The target is ribosome maturation factor RimM from Alphaproteobacteria.

Target sequence: MSRPGRPAGPTGGRAAPPQPAPVDPAELVCIAEFAAPQGVRGLVRLRPFTEDPEAVADYGPLYDRTGTRAFRIRITGPHKVGLVVKVDGVDDRDAAAALTGTRLHVPRSALPAIEDDEETWYQADLIGLEVVDQAGAVVGRVRAVHDFGAGDILEIDRPGDRASMMLPFTRAYVPEVSVAAGRMVIDPPEGLE

Starting nanobody, numbered sequentially along the chain: QVQLVESGGGSVQAGGSLRLSCAASGVTVSDYSLGWFRQAPGKQREFVAAILRLTGKAYYADSVKGRFTITRDNAKNTMYLQMDSLKPEDTAVYYCNAERVLGSRSYRKYWGQGTQVTVSS

Folding the sequences together gives this model.
Amino acid sequence: MSRPGRPAGPTGGRAAPPQPAPVDPAELVCIAEFAAPQGVRGLVRLRPFTEDPEAVADYGPLYDRTGTRAFRIRITGPHKVGLVVKVDGVDDRDAAAALTGTRLHVPRSALPAIEDDEETWYQADLIGLEVVDQAGAVVGRVRAVHDFGAGDILEIDRPGDRASMMLPFTRAYVPEVSVAAGRMVIDPPEGLE
Amino acid sequence: QVQLVESGGGSVQAGGSLRLSCAASGVTVSDYSLGWFRQAPGKQREFVAAILRLTGKAYYADSVKGRFTITRDNAKNTMYLQMDSLKPEDTAVYYCNAERVLGSRSYRKYWGQGTQVTVSS
Repeated sequence: MSRPGRPAGPTGGRAAPPQPAPVDPAELVCIAEFAAPQGVRGLVRLRPFTEDPEAVADYGPLYDRTGTRAFRIRITGPHKVGLVVKVDGVDDRDAAAALTGTRLHVPRSALPAIEDDEETWYQADLIGLEVVDQAGAVVGRVRAVHDFGAGDILEIDRPGDRASMMLPFTRAYVPEVSVAAGRMVIDPPEGLE
Repeated sequence: QVQLVESGGGSVQAGGSLRLSCAASGVTVSDYSLGWFRQAPGKQREFVAAILRLTGKAYYADSVKGRFTITRDNAKNTMYLQMDSLKPEDTAVYYCNAERVLGSRSYRKYWGQGTQVTVSS
């Protein structure tokens, strides 16, 4: 005689929602990572990678890197460098701690279709651009791009017999580039020659 | 959510004028290099005009110089393309674009969905 008293669905339907269909790992884009537990009731810190941190809650289920395990989250508050979230089915600190370091993904189709993400200029796209300052005055022209492993260095030829400027390609020093317009705007540090 | 929405396209006879608008939301246009591109059927997308955010200076493809004017209105978060002396060769879908440097050779860009301009003989 089988034992009576095991209720239908003994824990699963109440503790965690049904898992959605798996997603092909090739279609996954990483958008966040679980960090340390917050408190003792199963809250977890979350490090979002989206431009709007709160958007992580808007894309539907979040998947591990295999696409087979899904998480649903609700934002409960900010944290100094991220968010605090409630994860469905995660109700104590030990369960929250088991999530630490898990990267969270969505299928590409869940992301807005009208945005491109990060792109890269080839070095050849930059060579020959006219270099101007923020007032629009001509400084020179990009002669070469050098990769020293830690980032790119621009070699900028200047008018006349002046020596080339060697400018690190950072957002602070090169705040604007338009390959289509043939222009680069620079804001070099003081004393750069 | 970032959106760029073009408007003001339509049909016009050669020699006519149109004014395109690109309204932005989720971004501030003054933080971006702004531009207009176009794509005629069977051709690759080509540059039309740009305005640099820091200098405020405008640049144009040779084919449109003297006929088109790009402007921006930071208060309305909108970019415009005034197109005068239109030619049948200007027939295309026109796209607005916003770009900014992220660091080194990395950048981010956004595109609108496009607006059709048709210039008949």

All structures and binding effects described here are computed, not measured.

## Step 1: Positions 50 and 106

Changing Ala50 to Val in CDR2 and Ser106 to Asn in CDR3 is computed to be unfavorable. In the starting design, our first template (the best design so far), Ala50 grazes the target's Ser178 and Ala181, while Ser106 hydrogen-bonds to the target's Glu118. The variant cannot be placed reliably. Both replacements are larger and may crowd their sites, but their effects cannot be separated.

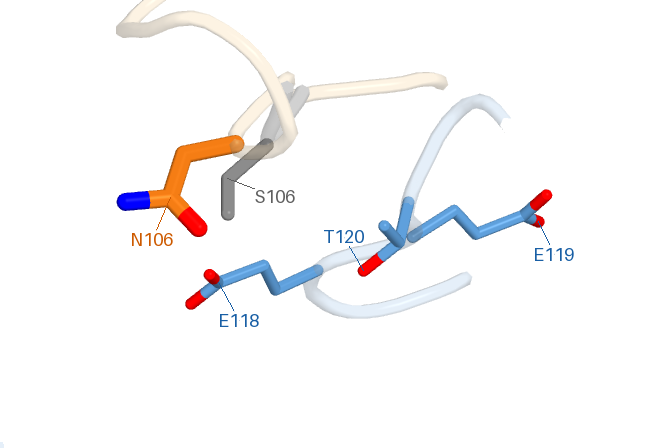
Ser106 to Asn, overlaid on the template's pose near the target's Glu118, with the old side chain gray, the new one orange and target residues blue. In every panel, a dashed line is a polar contact in that particular model; the discussion ignores those that don't recur across predictions.

## Step 2: Positions 57 and 105

Lys57 to Val with Arg105 to Lys also comes out unfavorable in the computation. Lys57, in CDR2, hydrogen-bonds to the backbone of the target's Gly136. Arg105, in CDR3, forms a salt bridge with the target's Asp152, hydrogen-bonds to its Trp121 backbone, and lies against its Thr120, Gln123, Leu126 and Phe169.

No trustworthy pose emerges. Lysine keeps the charge but lacks arginine's flat, multi-donor guanidinium group, which may matter, though Val57 could also be responsible.

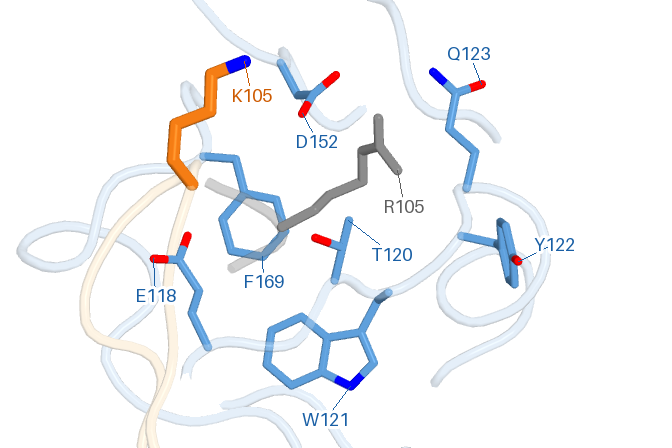
Arg105 to Lys, overlaid on the template's pose near the target's Trp121, Asp152 and Phe169.

## Step 3: Position 103

Gly103 to Ser is computed to be unfavorable. This CDR3 glycine only brushes the target's Phe169 and Arg171, so contacts say little about why the variant's placement becomes uncertain. The loop may need a backbone shape that glycine adopts more easily.

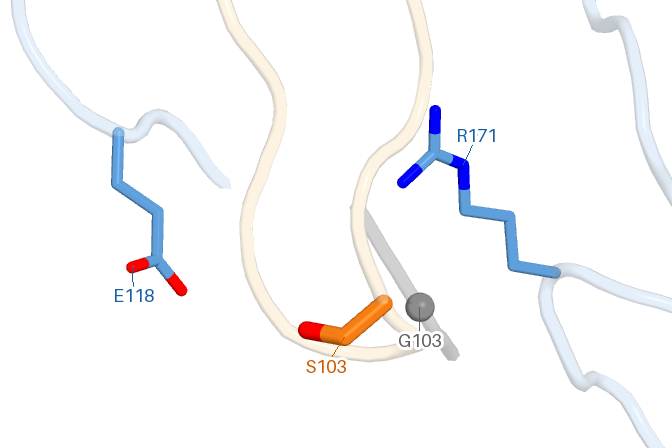
Gly103 to Ser, overlaid on the template's pose near the target's Glu118 and Arg171.

## Step 4: Position 105

For Arg105 to Asn, the computed effect is unfavorable. The pose is again unreliable, and this time the arginine is the only residue changed. Asparagine is short and neutral, so it cannot form the salt bridge with the target's Asp152 and probably covers less of the surrounding surface.

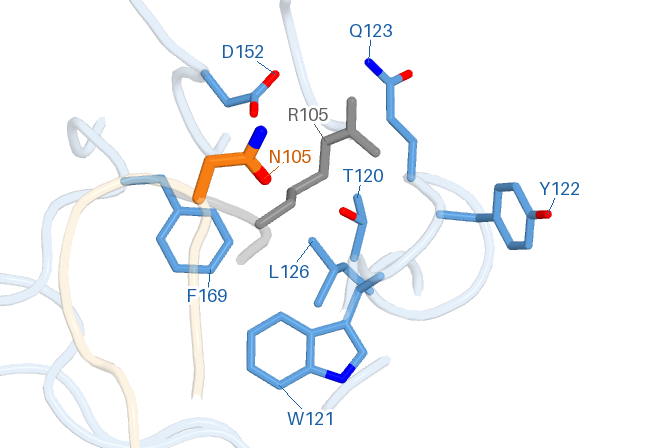
Arg105 to Asn, overlaid on the template's pose near the target's Trp121, Leu126, Asp152 and Phe169.

## Step 5: Position 54

Leu54 to Phe, in CDR2, is computed to be neutral, and the template stays. Leucine rests on the target's Gln134, Pro175 and Val185. Phenylalanine trades Val185 for packing against the target's Glu176 and keeps the backbone hydrogen bond to that glutamate. Its binder neighbors Arg53 and Thr55 lose some contact, so the ring seems to be accommodated without net gain.

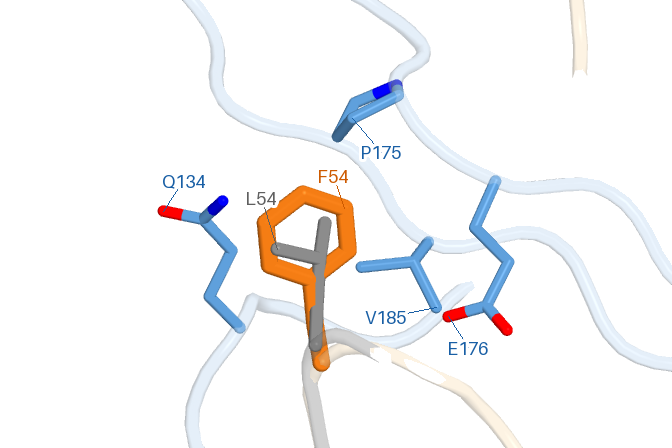
Leu54 to Phe beside the target's Gln134, Pro175, Glu176 and Val185.

## Step 6: Position 53

Arg53 to His is computed to be favorable and gives a new template. The CDR2 arginine hydrogen-bonds to the backbone of the target's Pro175. Histidine gives up that bond but packs against the target's Glu176, retaining the backbone hydrogen bond to it. The binder's Leu54 meanwhile slips off the target's Gln134. A compact ring may suit this spot better than a long, flexible chain.

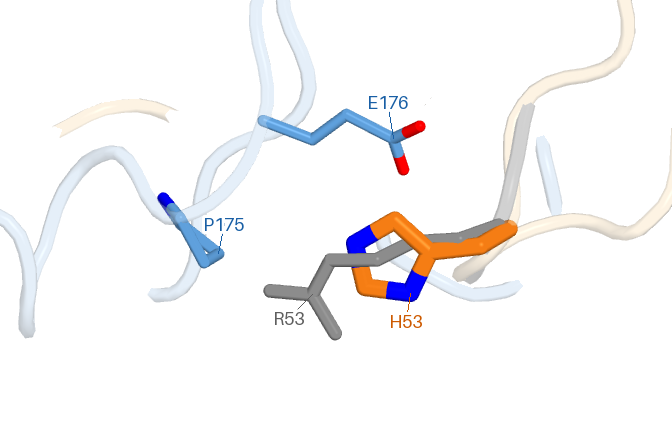
Arg53 to His near the target's Pro175 and Glu176, with the old binder overlaid on the new pose.

## Step 7: Positions 54 and 59

Together, Leu54 to Ala and Tyr59 to Phe are computed to be strongly unfavorable. Leu54 covers the target's Pro175, Glu176 and Val185, while Tyr59, also in CDR2, leans on the target's Ala181 and Arg183. The variant has no dependable pose. Lost hydrophobic bulk at 54 is a plausible cause, but the missing tyrosine hydroxyl cannot be excluded.

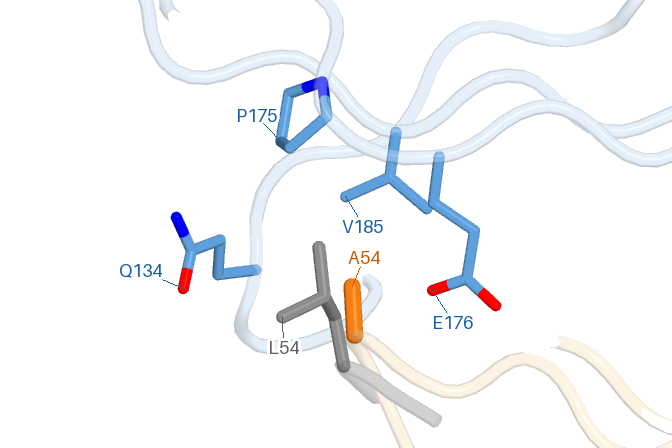
Leu54 to Ala, overlaid on the template's pose near the target's Pro175, Glu176 and Val185.

## Step 8: Positions 102 and 109

The CDR3 pair Leu102 to Val and Lys109 to Arg is favorable by computation, and both edits enter the template. Valine packs against the target's Glu118, as leucine did. Lys109 had a salt bridge with the target's Glu119, which Arg109 hardly reaches. Nearby, the binder's Ser104 gains a hydrogen bond to the backbone of the target's Phe169. The loop may settle better, but the contacts do not clearly explain the gain, and neither edit can be credited alone.

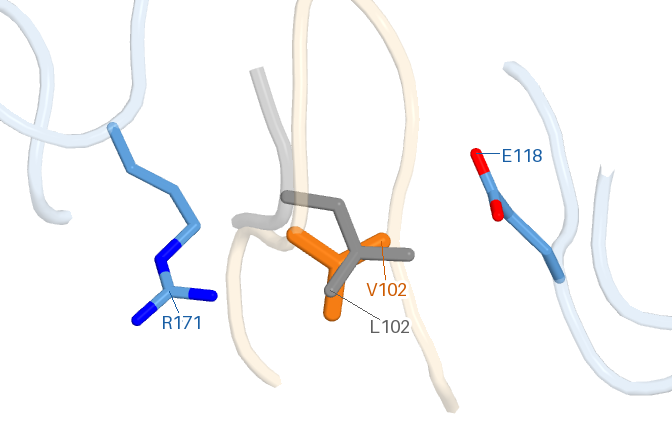
Leu102 to Val near the target's Glu118 and Arg171.

## Step 9: Position 105

Arg105 to Thr is computed to be unfavorable. Threonine still touches the target's Asp152 and Phe169, but the salt bridge, the hydrogen bonds to the target's Trp121 and the remaining packing disappear. The binder's Ser104 also loses its hydrogen bonds to the target backbone at Asp152 and Phe169. Arginine therefore seems to hold its neighbor in place as well as making its own contacts.

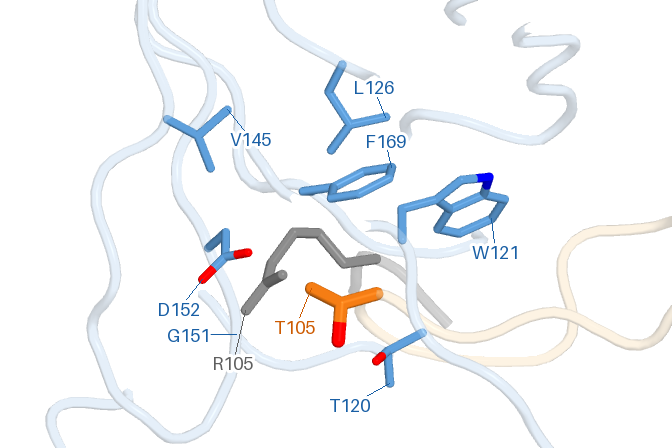
Arg105 to Thr near the target's Trp121, Asp152 and Phe169.

## Step 10: Position 50

The computation finds Ala50 to Arg strongly unfavorable. Alanine sits at the edge of contact with the target's Ser178 and Ala181, and with arginine no convincing pose is found. Light contact need not mean spare room: a long, charged side chain probably does not fit here, a reading consistent with step 1.

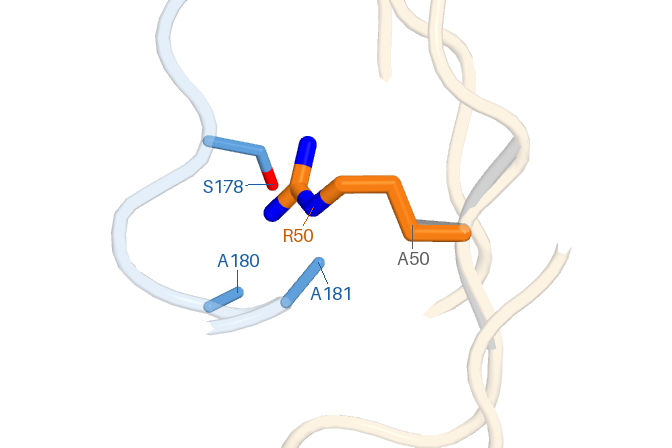
Ala50 to Arg, overlaid on the template's pose near the target's Ser178, Ala180 and Ala181.

## Step 11: Position 52

Leu52 to Arg is likewise computed to be strongly unfavorable. This CDR2 leucine packs against the target's Glu176, Ser178 and Arg183, and the variant's position on the target is unresolved. Polar residues also offer nonpolar carbon atoms for packing. Arginine may disturb that fit and bring like charge close to the target's Arg183.

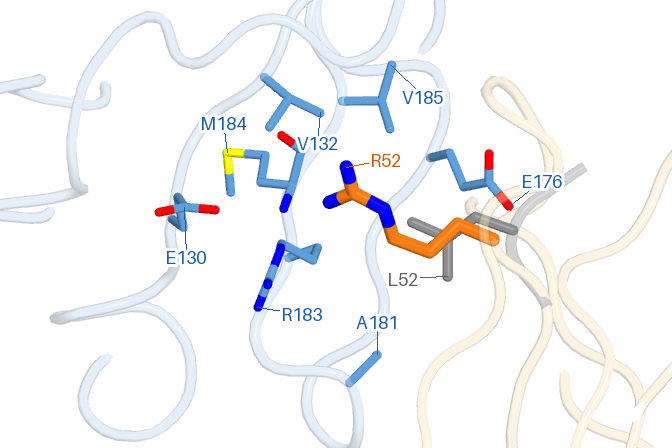
Leu52 to Arg, overlaid on the template's pose near the target's Glu176, Arg183 and Val185.

## Step 12: Position 54

With Leu54 to Ile, the computed effect is favorable, and the template takes the edit. Isoleucine keeps the packing on the target's Pro175 and Val185 and the backbone hydrogen bond to its Glu176, while shifting side-chain contact from Glu176 to the target's Gln134. Phenylalanine reached Gln134 without benefit, so the advantage may lie in a branched shape that spans Gln134 and Val185 together.

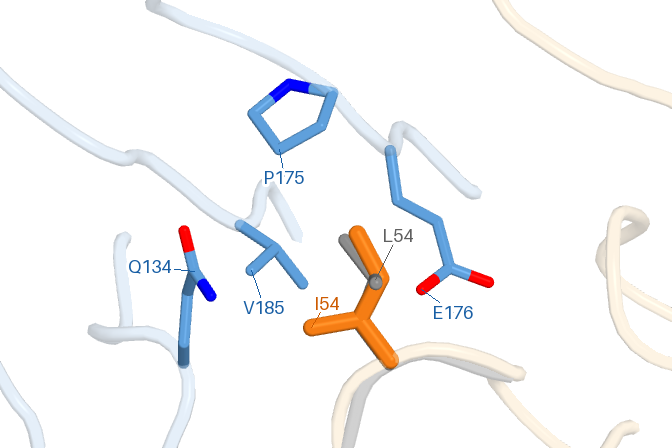
Leu54 to Ile beside the target's Gln134, Pro175, Glu176 and Val185.

## Step 13: Position 57

Lys57 to Leu makes no appreciable computed difference and is not kept. By now the lysine simply rests on the target's Gly136. Leucine scarcely touches it, while the binder's Ile54 picks up contact with the target's Glu176. Positive charge at 57 appears dispensable in this template.

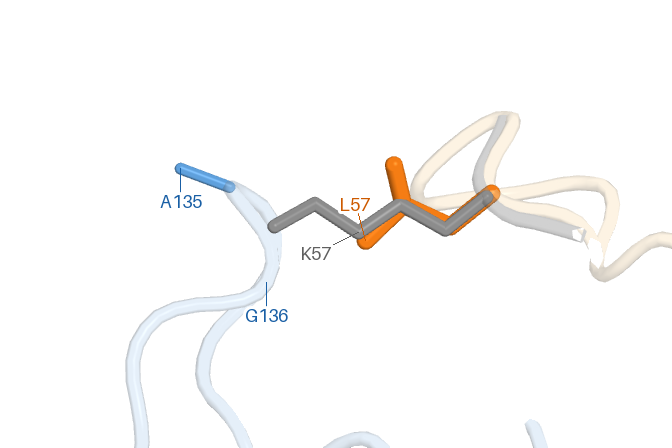
Lys57 to Leu near the target's Ala135 and Gly136.

## Step 14: Positions 33 and 105

Combining Ser33 to His with Arg105 to Phe is computed to be strongly unfavorable. Ser33, in CDR1, hydrogen-bonds to the target's Glu176, where histidine may be too bulky. Phenylalanine offers packing surface but cannot pair with the target's Asp152. No credible pose results, and although the earlier Arg105 edits make that position suspect, either change could contribute.

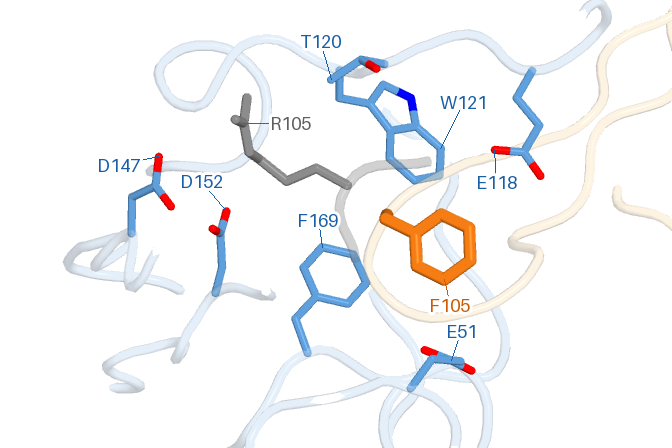
Arg105 to Phe, overlaid on the template's pose near the target's Trp121, Asp152 and Phe169.

## Step 15: Position 52

Leu52 to Lys proves strongly unfavorable in the computation. As with arginine, the variant cannot be placed with confidence. The shared result suggests that the surface formed by the target's Glu176, Ser178 and Arg183 prefers a compact hydrophobic residue to a long cation, despite the nearby glutamate.

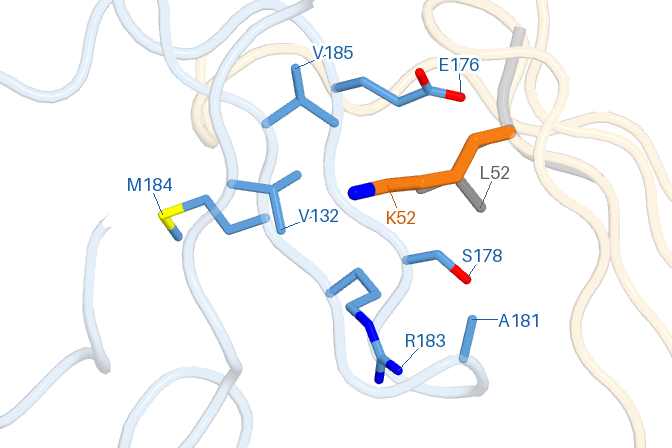
Leu52 to Lys, overlaid on the template's pose near the target's Glu176, Ser178 and Arg183.

## Step 16: Position 107

Tyr107 to Leu is computed to be strongly unfavorable. The CDR3 tyrosine lies across the target's Glu119, Thr120 and Trp121 and hydrogen-bonds to Glu119. Leucine keeps only the backbone pairing with Glu119 and the packing on Trp121. A new hydrogen bond from the binder's Ser104 backbone to the target's Glu51 does not compensate. Both the broad ring and its hydroxyl probably matter.

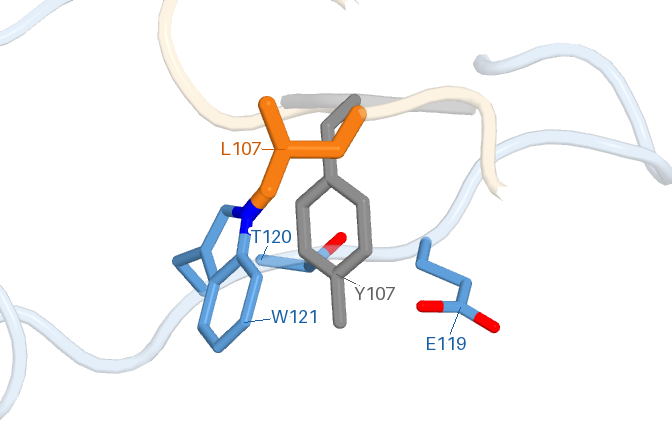
Tyr107 to Leu beside the target's Glu119, Thr120 and Trp121.

## Step 17: Positions 54 and 108

Ile54 to Leu with Arg108 to Ala gives an unfavorable computed result. Leucine again lacks contact with the target's Gln134. In CDR3, Arg108 forms a salt bridge with the target's Asp117, whereas alanine makes no lasting contact. The binder's Lys57 regains its hydrogen bond to the target's Gly136 backbone, to no net benefit. Undoing step 12 probably costs something, so the share due to Arg108 is unknown.

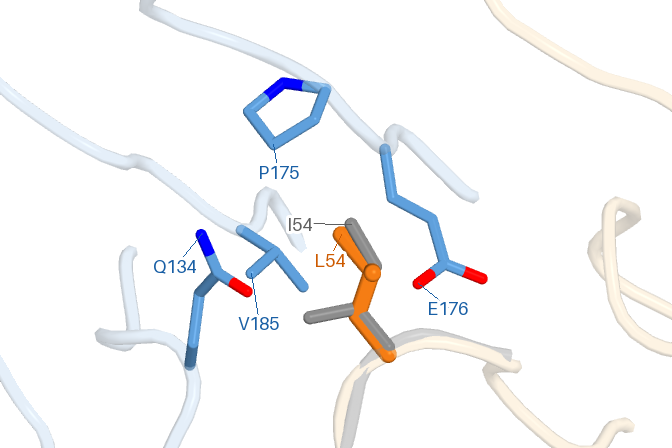
Ile54 to Leu beside the target's Gln134, Pro175, Glu176 and Val185.

## The resulting design

The best design overall is the template from step 12, carrying Arg53 to His, Leu54 to Ile, Leu102 to Val and Lys109 to Arg. It is computed to be far more favorable than the start, with moderate confidence in the predicted interface.

Final sequence: QVQLVESGGGSVQAGGSLRLSCAASGVTVSDYSLGWFRQAPGKQREFVAAILHITGKAYYADSVKGRFTITRDNAKNTMYLQMDSLKPEDTAVYYCNAERVVGSRSYRRYWGQGTQVTVSS

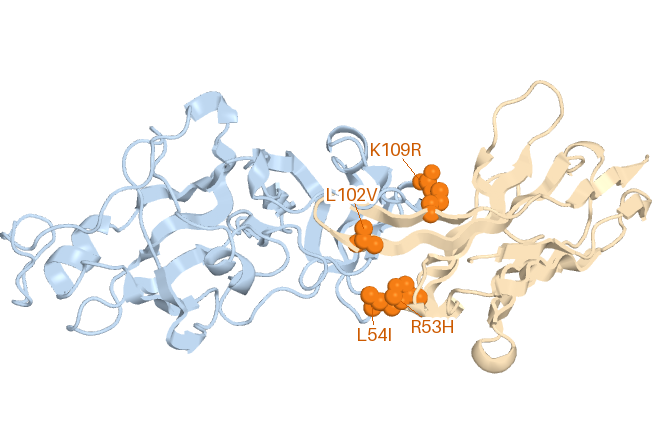
The final complex, with the target pale blue, the binder pale orange and side chains that differ from the start as orange spheres.

## What this target wants

In CDR3, the predictions favor Arg105 to pair with the target's Asp152 and hydrogen-bond to its Trp121 backbone, and Tyr107 to cover the target's Glu119 to Trp121. They prefer glycine to serine at 103. Val102 and Arg109 are supported only as a pair, and Arg108, facing the target's Asp117, only tentatively.

In CDR2, they favor a small residue at 50, hydrophobic leucine at 52, histidine at 53 against the target's Glu176, and isoleucine at 54 across the target's Gln134, Pro175 and Val185. Position 57 accepts lysine or leucine. The binder's Ser33 bonds to the target's Glu176, and its framework Phe37 and Phe47 rest on the target's Ala180, though none of these is tested alone.

The predictions argue most strongly against arginine at 50, long positive side chains at 52 and replacing Tyr107 with leucine, and they disfavor every tested variant that gives up Arg105.